The target is the enamine deaminase RidA (YjgF/YER057c/UK114 family) from Pseudomonadota.

Target sequence: MSEFMVNFIAFNESRDTCQMVLVEGPWDGDIEDHLRGLQDRMFGCLNAALDGQLAAQFPEAKGLNVLIRIDCYDVPRDEVEAFFGRFTDGIAAMSDYSAAGSPYVCQFLFEISFDTVADA

Starting nanobody, numbered sequentially along the chain: EVQLVESGGRLVRTGGSLRLSCAASGSTSSIDMVGWFRQAPGKEREVVALIPMGSILKWHADFVKGRFTISRDNAKNTVYLQMNSLKPEDTAVYYCAAEDFRRFDDYWGQGTQVTVSS

Here is the predicted structure of the unmutated complex.
């Protein structure tokens, strides 16, 4: 099925950004296992975008920004948010430099949500 | 717990090459990012290169681009810094550091001295 374990792919209105959407939760009570799984999914998305797997499935994504969006429900917010910050800070320090060299990715963007913004 | 040991630093002439190694031991599966840093006497420590352990990404600071290359050997739990076209300005103590994104743990090696003579 999905080689990079996303829930769905979406493009913004201006079509300069490909969104790789991950739906997370509920957790099973083991925060270490949950964070490890989330980390593996996020790295998987990064790698699929960088090495051309994303563009092979979605040719219109080639050369666009890639937004990795995490939509969380029923997870321990404080721990997940802290992890997300560490991960994205680490990658942001790199992705500005690395993505400039990739033929598949313009730059990476990251978002996380902890409420089911269904009322929006 | 993670322990990092740098090796390979020595005296080399301008234009020379050197490979630094950062060997990790202990709970190495917890390492998410490894970086090379350097500190010259009287200067602030600066980041030289970064490699996340879960990605194909690599990053090099502008002042070393084209000359230094970070790489890794997962079988040996070792990260390398290949240093080419060395200049006297590269003289510094080089440190490797590792980060665990999930536990907010940072680990540092003791450093290895690189000296580039004219």
């Amino acid at each position: 099925m999905s080689e990079f374990m996303v829930n769905f792919i979406a493009f913004n209105e201006s079509r300069d950004t490909c969104q790789m959407v991950l739906v997370e939760g509920p957790w099973d009570g083991d925060i270490e296992d949950h964070l490890r799984g989330l980390q593996d999914r996020m790295f998987g998305c990064l790698n699929a975008a960088l090495d051309g797997q994303l563009a092979a499935q979605f040719p219109e994504a080639k050369g666009l920004n890639v937004l990795i969006r995490i939509d969380c429900y029923d997870v321990p917010r404080d721990e997940v948010e802290a992890f997300f910050g560490r991960f994205t800070d680490g990658i942001a320090a790199m992705s500005d430099y690395s993505a400039a060299g990739s033929p598949y990715v313009c730059q990476f963007l990251f978002e996380i949500s902890f409420d089911t913004v269904a009322d929006a | 717990e993670v322990q990092l040991v740098e090796s390979g630093g020595r005296l080399v002439r301008t234009g020379g090459s050197l490979r630094l190694s950062c060997a990790a031991s202990g709970s190495t599966s917890s390492i998410d990012m490894v970086g090379w840093f350097r500190q010259a006497p009287g200067k602030e420590r600066e980041v030289v290169a970064l490699i996340p352990m879960g990605s194909i990404l690599k990053w090099h600071a502008d002042f070393v681009k084209g000359r230094f290359t970070i790489s890794r050997d997962n079988a040996k739990n070792t990260v390398y810094l290949q240093m080419n076209s060395l200049k006297p300005e590269d003289t510094a103590v080089y440190y490797c550091a590792a980060e665990d994104f999930r536990r907010f743990d940072d680990y540092w090696g003791q450093g290895t001295q690189v000296t580039v003579s004219s």

Every structure and outcome here is computed, and none comes from a measurement.

## Mutant 1: p.Trp59Asn

Q: What does p.Trp59Asn, in the binder's CDR2, do to the starting design?

A: It is predicted to weaken binding greatly. Trp59 rests against the target's Met94, while the mutant has no reliable pose. A small polar amide probably cannot replace that broad hydrophobic ring. The start remains the incumbent, the best design so far.

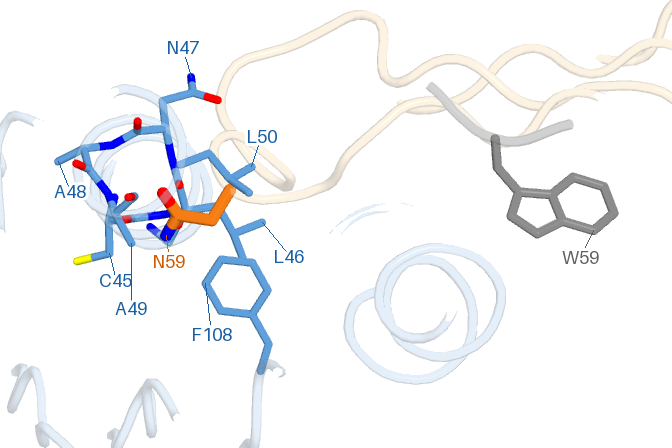
The p.Trp59Asn mutant overlaid on the earlier pose, with the old side chain gray, the new one orange and target residues, including Leu46, Asn47 and Leu50, blue. In every panel, a dashed line is a polar contact in that particular model; some don't hold up in repeat predictions, and the text doesn't count them.

## Mutant 2: p.Asp106Lys

Q: How does p.Asp106Lys, a charge reversal in CDR3, fare?

A: Predicted binding weakens sharply. Asp106 forms a salt bridge with the target's Arg86, which lysine would likely repel, and no convincing pose emerges.

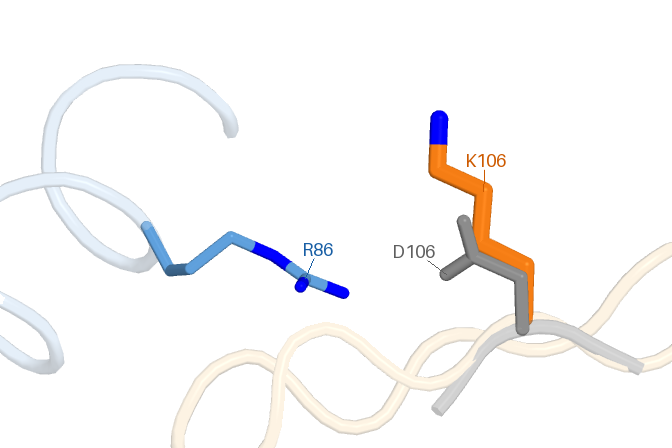
The p.Asp106Lys mutant overlaid on the earlier pose, beside target Arg86.

## Mutant 3: p.Lys58Glu

Q: What about the opposite reversal in CDR2, p.Lys58Glu?

A: This too is predicted to weaken binding greatly. The mutant cannot be placed with confidence, yet Lys58 only grazes the target's Met94, so the contacts do not explain the loss.

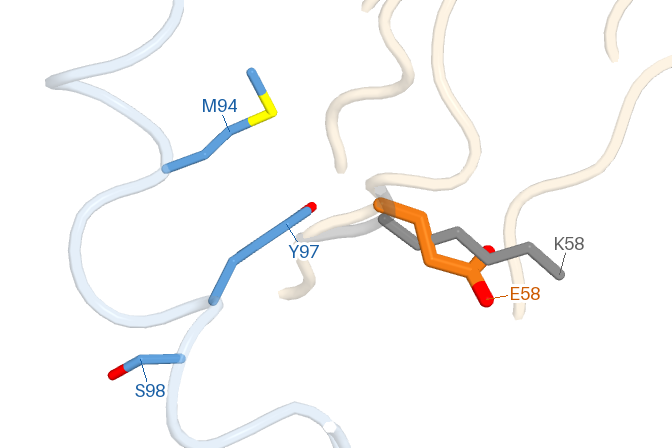
The p.Lys58Glu swap with target Met94, Tyr97 and Ser98.

## Mutant 4: p.Arg102Val

Q: What happens when p.Arg102Val puts a short hydrophobic residue in CDR3?

A: The swap is predicted to strengthen binding greatly, making this mutant the incumbent. Arg102 pairs with the target's Glu32 and lies against Leu35, Arg36 and Phe83. Valine gives up the salt bridge but nestles against all four, while the binder's Asp32 and Asp100 gain salt bridges to target Arg36. Valine plausibly suits this partly greasy patch and removes a competing positive charge beside Arg36.

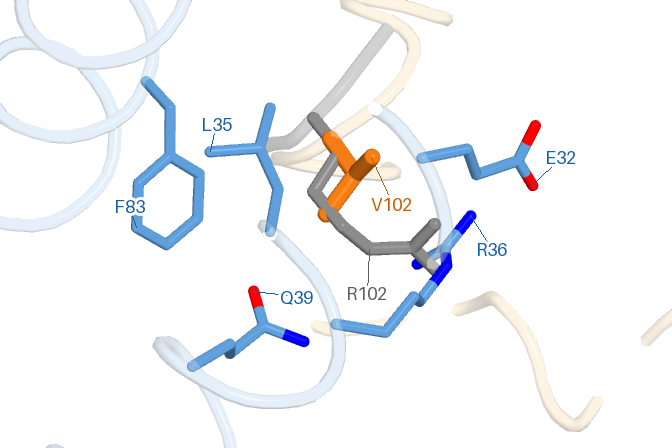
The p.Arg102Val swap among target Glu32, Leu35, Arg36 and Phe83.

## Mutant 5: p.Ser30Thr

Q: Does adding a methyl group in CDR1 with p.Ser30Thr matter?

A: Predicted binding is about the same, so the incumbent stays. Threonine sits more fully against the target's Arg36 than serine does, but binder Asp32 loses its salt bridge to that arginine. The effects may cancel.

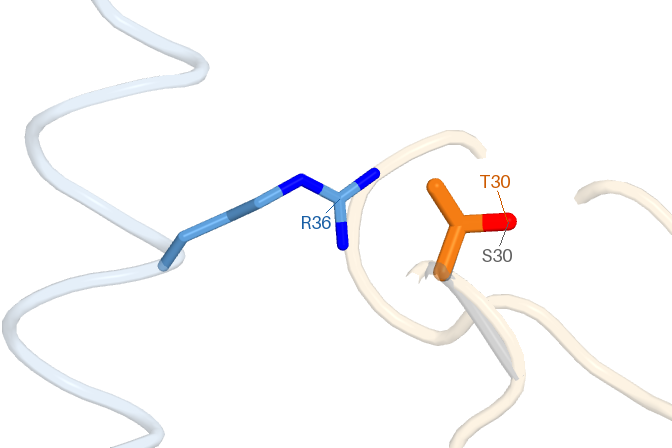
The p.Ser30Thr swap beside target Arg36.

## Mutant 6: p.Asp106Trp

Q: How does a bulky aromatic do in CDR3, with p.Asp106Trp?

A: It probably weakens predicted binding. The salt bridge to the target's Arg86 gives way to a glancing touch. Tryptophan removes the attraction without adding lysine's repulsion, which may explain the less decisive result.

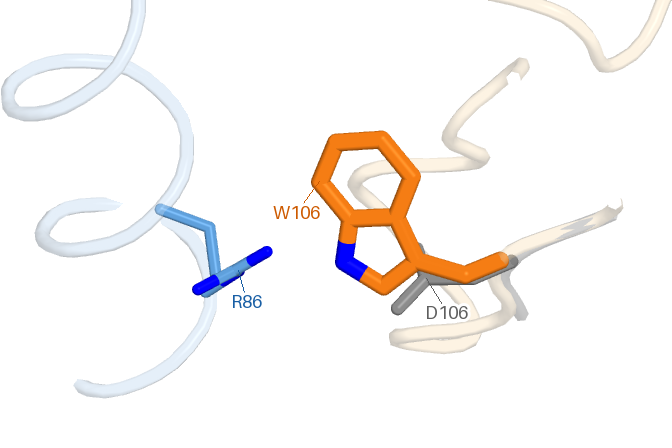
The p.Asp106Trp swap beside target Arg86.

## Mutant 7: p.Ser55Asp

Q: What follows when p.Ser55Asp adds a negative charge to CDR2?

A: Binding is predicted to weaken greatly. Ser55 touches the target's Phe43 and hydrogen-bonds to its Asn47, whereas aspartate holds no lasting contact. Binder Gly54 also loses its backbone bond to Asn47, and binder Met33 leaves target Met94. A carboxylate is likely costly to bury beside an aromatic ring.

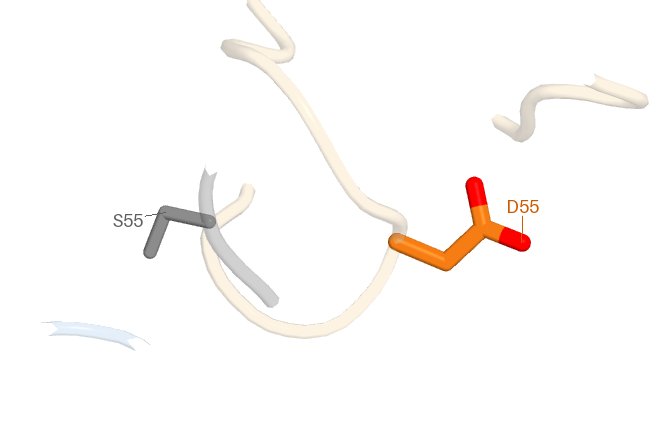
The p.Ser55Asp swap, with the old binder overlaid on the new pose and no target residue near enough to draw.

## Mutant 8: p.Val102Gln

Q: What does a neutral, polar side chain do in CDR3, with p.Val102Gln?

A: A large weakening of binding is predicted. Valine fits against the target's Glu32, Leu35, Arg36 and Phe83, while glutamine yields no dependable pose. Together with arginine's result, this suggests that the site favors compact hydrophobic shape, beyond a mere absence of charge.

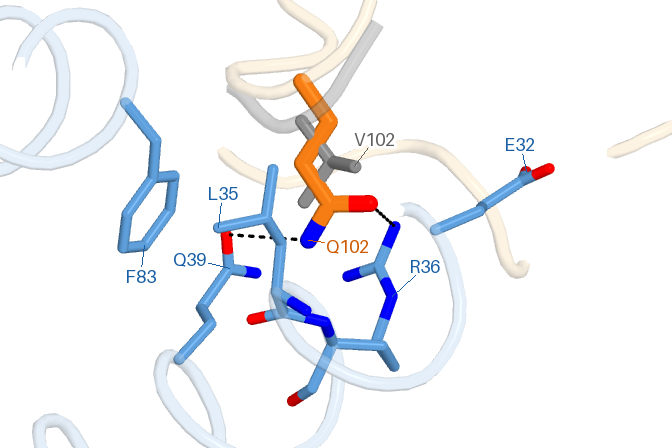
The p.Val102Gln swap among target Glu32, Leu35, Arg36 and Phe83.

## Mutant 9: p.Phe104Gly

Q: What if p.Phe104Gly removes a CDR3 side chain altogether?

A: That is predicted to strengthen binding, and the swap joins Val102 in the incumbent. Phe104 lies against the target's Ala82, Phe83 and Arg86, while glycine only brushes Arg86. The backbones of binder Phe101 and Val102 now hydrogen-bond to Arg86, perhaps because glycine gives the loop room to settle. The gain comes despite lost salt bridges from binder Glu99 and Asp106 to Arg86, and from binder Asp32 to target Arg36.

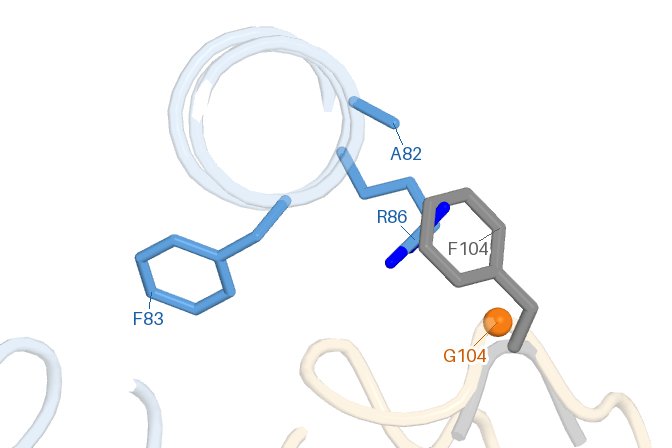
The p.Phe104Gly swap with target Ala82, Phe83 and Arg86.

## Mutant 10: p.Pro52Tyr

Q: How does CDR2 respond to the larger ring of p.Pro52Tyr?

A: Predicted binding hardly moves, and the incumbent stands. Tyrosine keeps proline's contacts with the target's Phe43 and Met94, adds Gly90 and Ile91, and hydrogen-bonds to the target backbone at Phe87, Gly90 and Ile91. Losses elsewhere may offset this, including binder Met33's contact with Gly90 and binder Asp100's salt bridge to target Arg36.

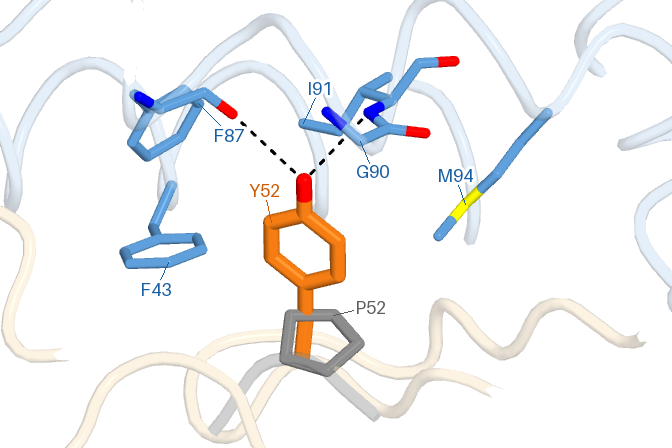
The p.Pro52Tyr swap with target Phe43, Phe87, Gly90, Ile91 and Met94.

## Mutant 11: p.Trp59Ile

Q: What comes of p.Trp59Ile, a smaller but still hydrophobic choice in CDR2?

A: It is predicted to weaken binding. Tryptophan covers the target's Ala93 and Met94 and hydrogen-bonds to the Ala93 backbone. Isoleucine touches target Ile91 and Met94 but cannot make that bond, and binder Leu57 loses its hold on Met94. Hydrophobicity alone seems insufficient here.

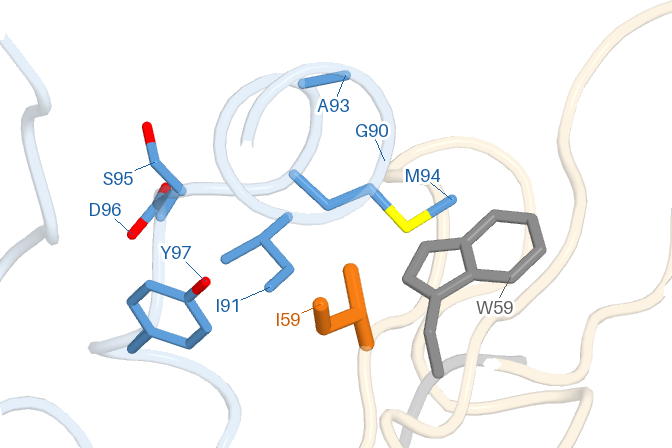
The p.Trp59Ile swap near target Ile91, Ala93 and Met94.

## Mutant 12: p.Ile56Thr

Q: Does making CDR2 more polar with p.Ile56Thr have an effect?

A: Little change in binding is predicted, and Ile56 stays. Isoleucine leans on the target's Leu50, while threonine only skims Leu50 and Asn47. That packing apparently contributes little.

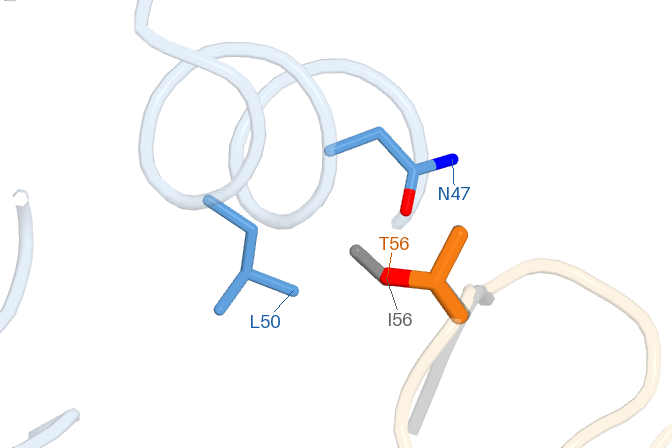
The p.Ile56Thr swap beside target Asn47 and Leu50.

## Mutant 13: p.Ser55Asn

Q: How does an uncharged amide fare in CDR2, with p.Ser55Asn?

A: Predicted binding weakens. Asparagine keeps the contact with the target's Phe43 but loses serine's hydrogen bond to target Asn47. Since aspartate loses it too, the small hydroxyl probably has the reach this spot needs.

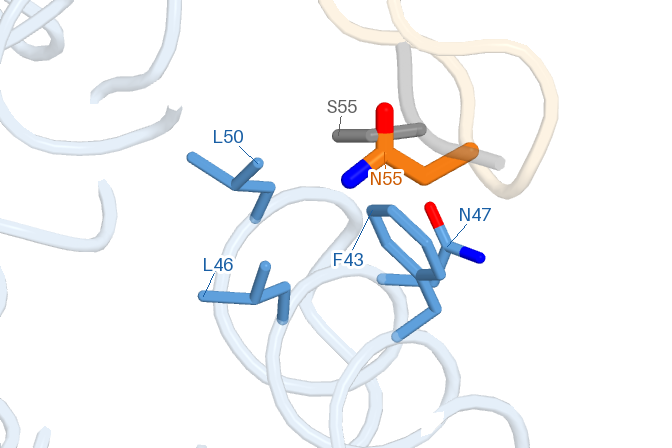
The p.Ser55Asn swap with target Phe43, Leu46, Asn47 and Leu50.

## Mutant 14: p.Leu57Val

Q: What does trimming a carbon from CDR2 with p.Leu57Val do?

A: The swap is predicted to weaken binding. Leucine spans the target's Leu50, Ile91, Met94 and Tyr97, but valine reaches only Leu50 and Met94, suggesting it is too short. Binder Trp59 also loses its bond to target Ala93, although binder Asp32 regains its salt bridge to target Arg36.

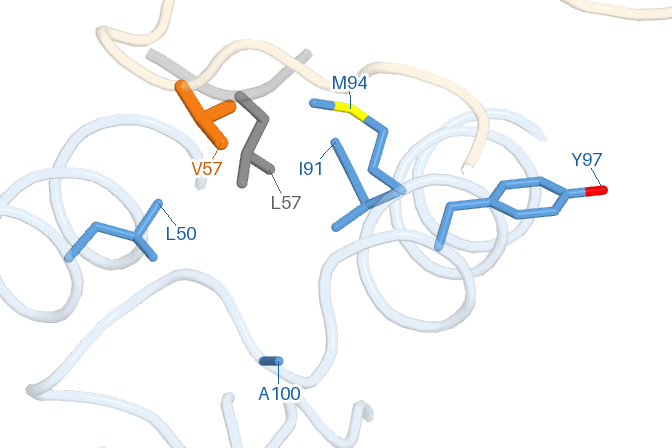
The p.Leu57Val swap among target Leu50, Ile91, Met94 and Tyr97.

## Mutant 15: p.Ser30Ile

Q: What about a hydrophobic residue in CDR1, with p.Ser30Ile?

A: Predicted binding stays level, and the swap is not kept. Isoleucine firms up serine's faint contact with target Arg36, and binder Leu50 meets target Met94, but binder Asp32 stops packing against target Gln39. As with threonine, closer contact here seems to buy little.

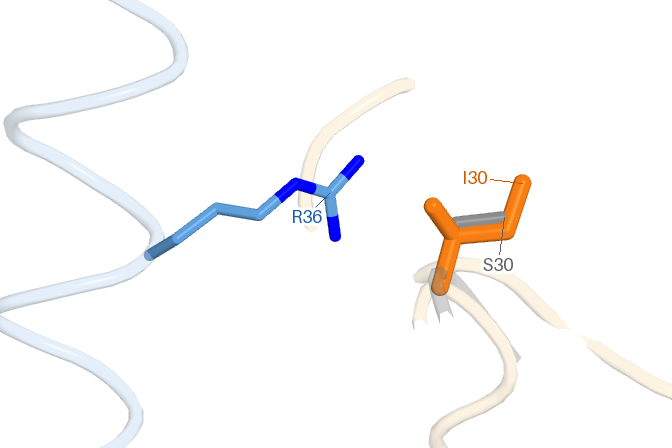
The p.Ser30Ile swap beside target Arg36.

## Mutant 16: p.Pro52Leu

Q: What happens when p.Pro52Leu replaces the rigid proline in CDR2?

A: Binding is predicted to strengthen, and this mutant becomes the incumbent. Proline touches the target's Phe43 and Met94, leucine only Met94. Binder Leu50 gains contact with Met94, while binder Asp32 loses packing against target Gln39 and binder Trp59 loses its bond to target Ala93. A snugger fit around Met94 may help, but the contacts do not clearly explain the gain.

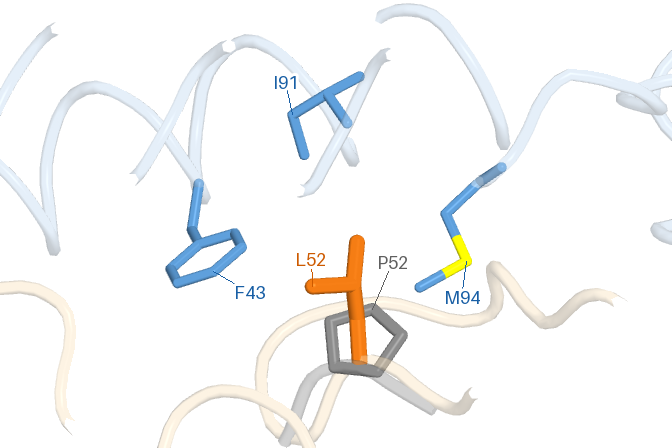
The p.Pro52Leu swap with target Phe43, Ile91 and Met94.

## What this target wants

The best design carries p.Arg102Val, p.Phe104Gly and p.Pro52Leu, which together are predicted to strengthen binding greatly over the start.

Final sequence: EVQLVESGGRLVRTGGSLRLSCAASGSTSSIDMVGWFRQAPGKEREVVALILMGSILKWHADFVKGRFTISRDNAKNTVYLQMNSLKPEDTAVYYCAAEDFVRGDDYWGQGTQVTVSS

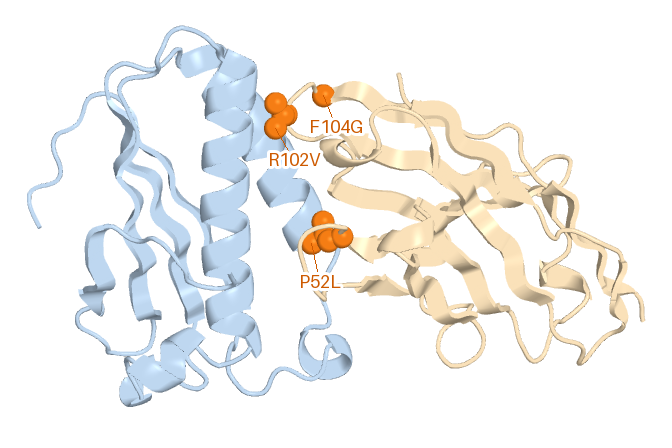
The final complex, with the target pale blue, the binder pale orange and the side chains that differ from the start as orange spheres.

In CDR2, the predictions favor hydrophobic side chains around the target's Met94: leucine at 52, leucine's full reach at 57 and tryptophan at 59, supported by binder Met33 and Leu50. They also favor a small hydroxyl at 55, which joins the Gly54 backbone in bonding to target Asn47.

In CDR3, they favor compact valine at 102, against target Leu35 and Phe83, and glycine at 104, with the neighboring backbone bonding to target Arg86. Binder Phe101 lies against target Phe83, Arg86 and Phe87, and binder Asp100 pairs with target Arg36, though no swap tests either.

The predictions argue against long polar residues at binder position 102, aspartate or asparagine at 55, smaller residues at 57 or 59, and charge reversals at 58 or 106. Positions 30 and 56 tolerate the swaps tried, and extra contacts alone do not ensure stronger predicted binding.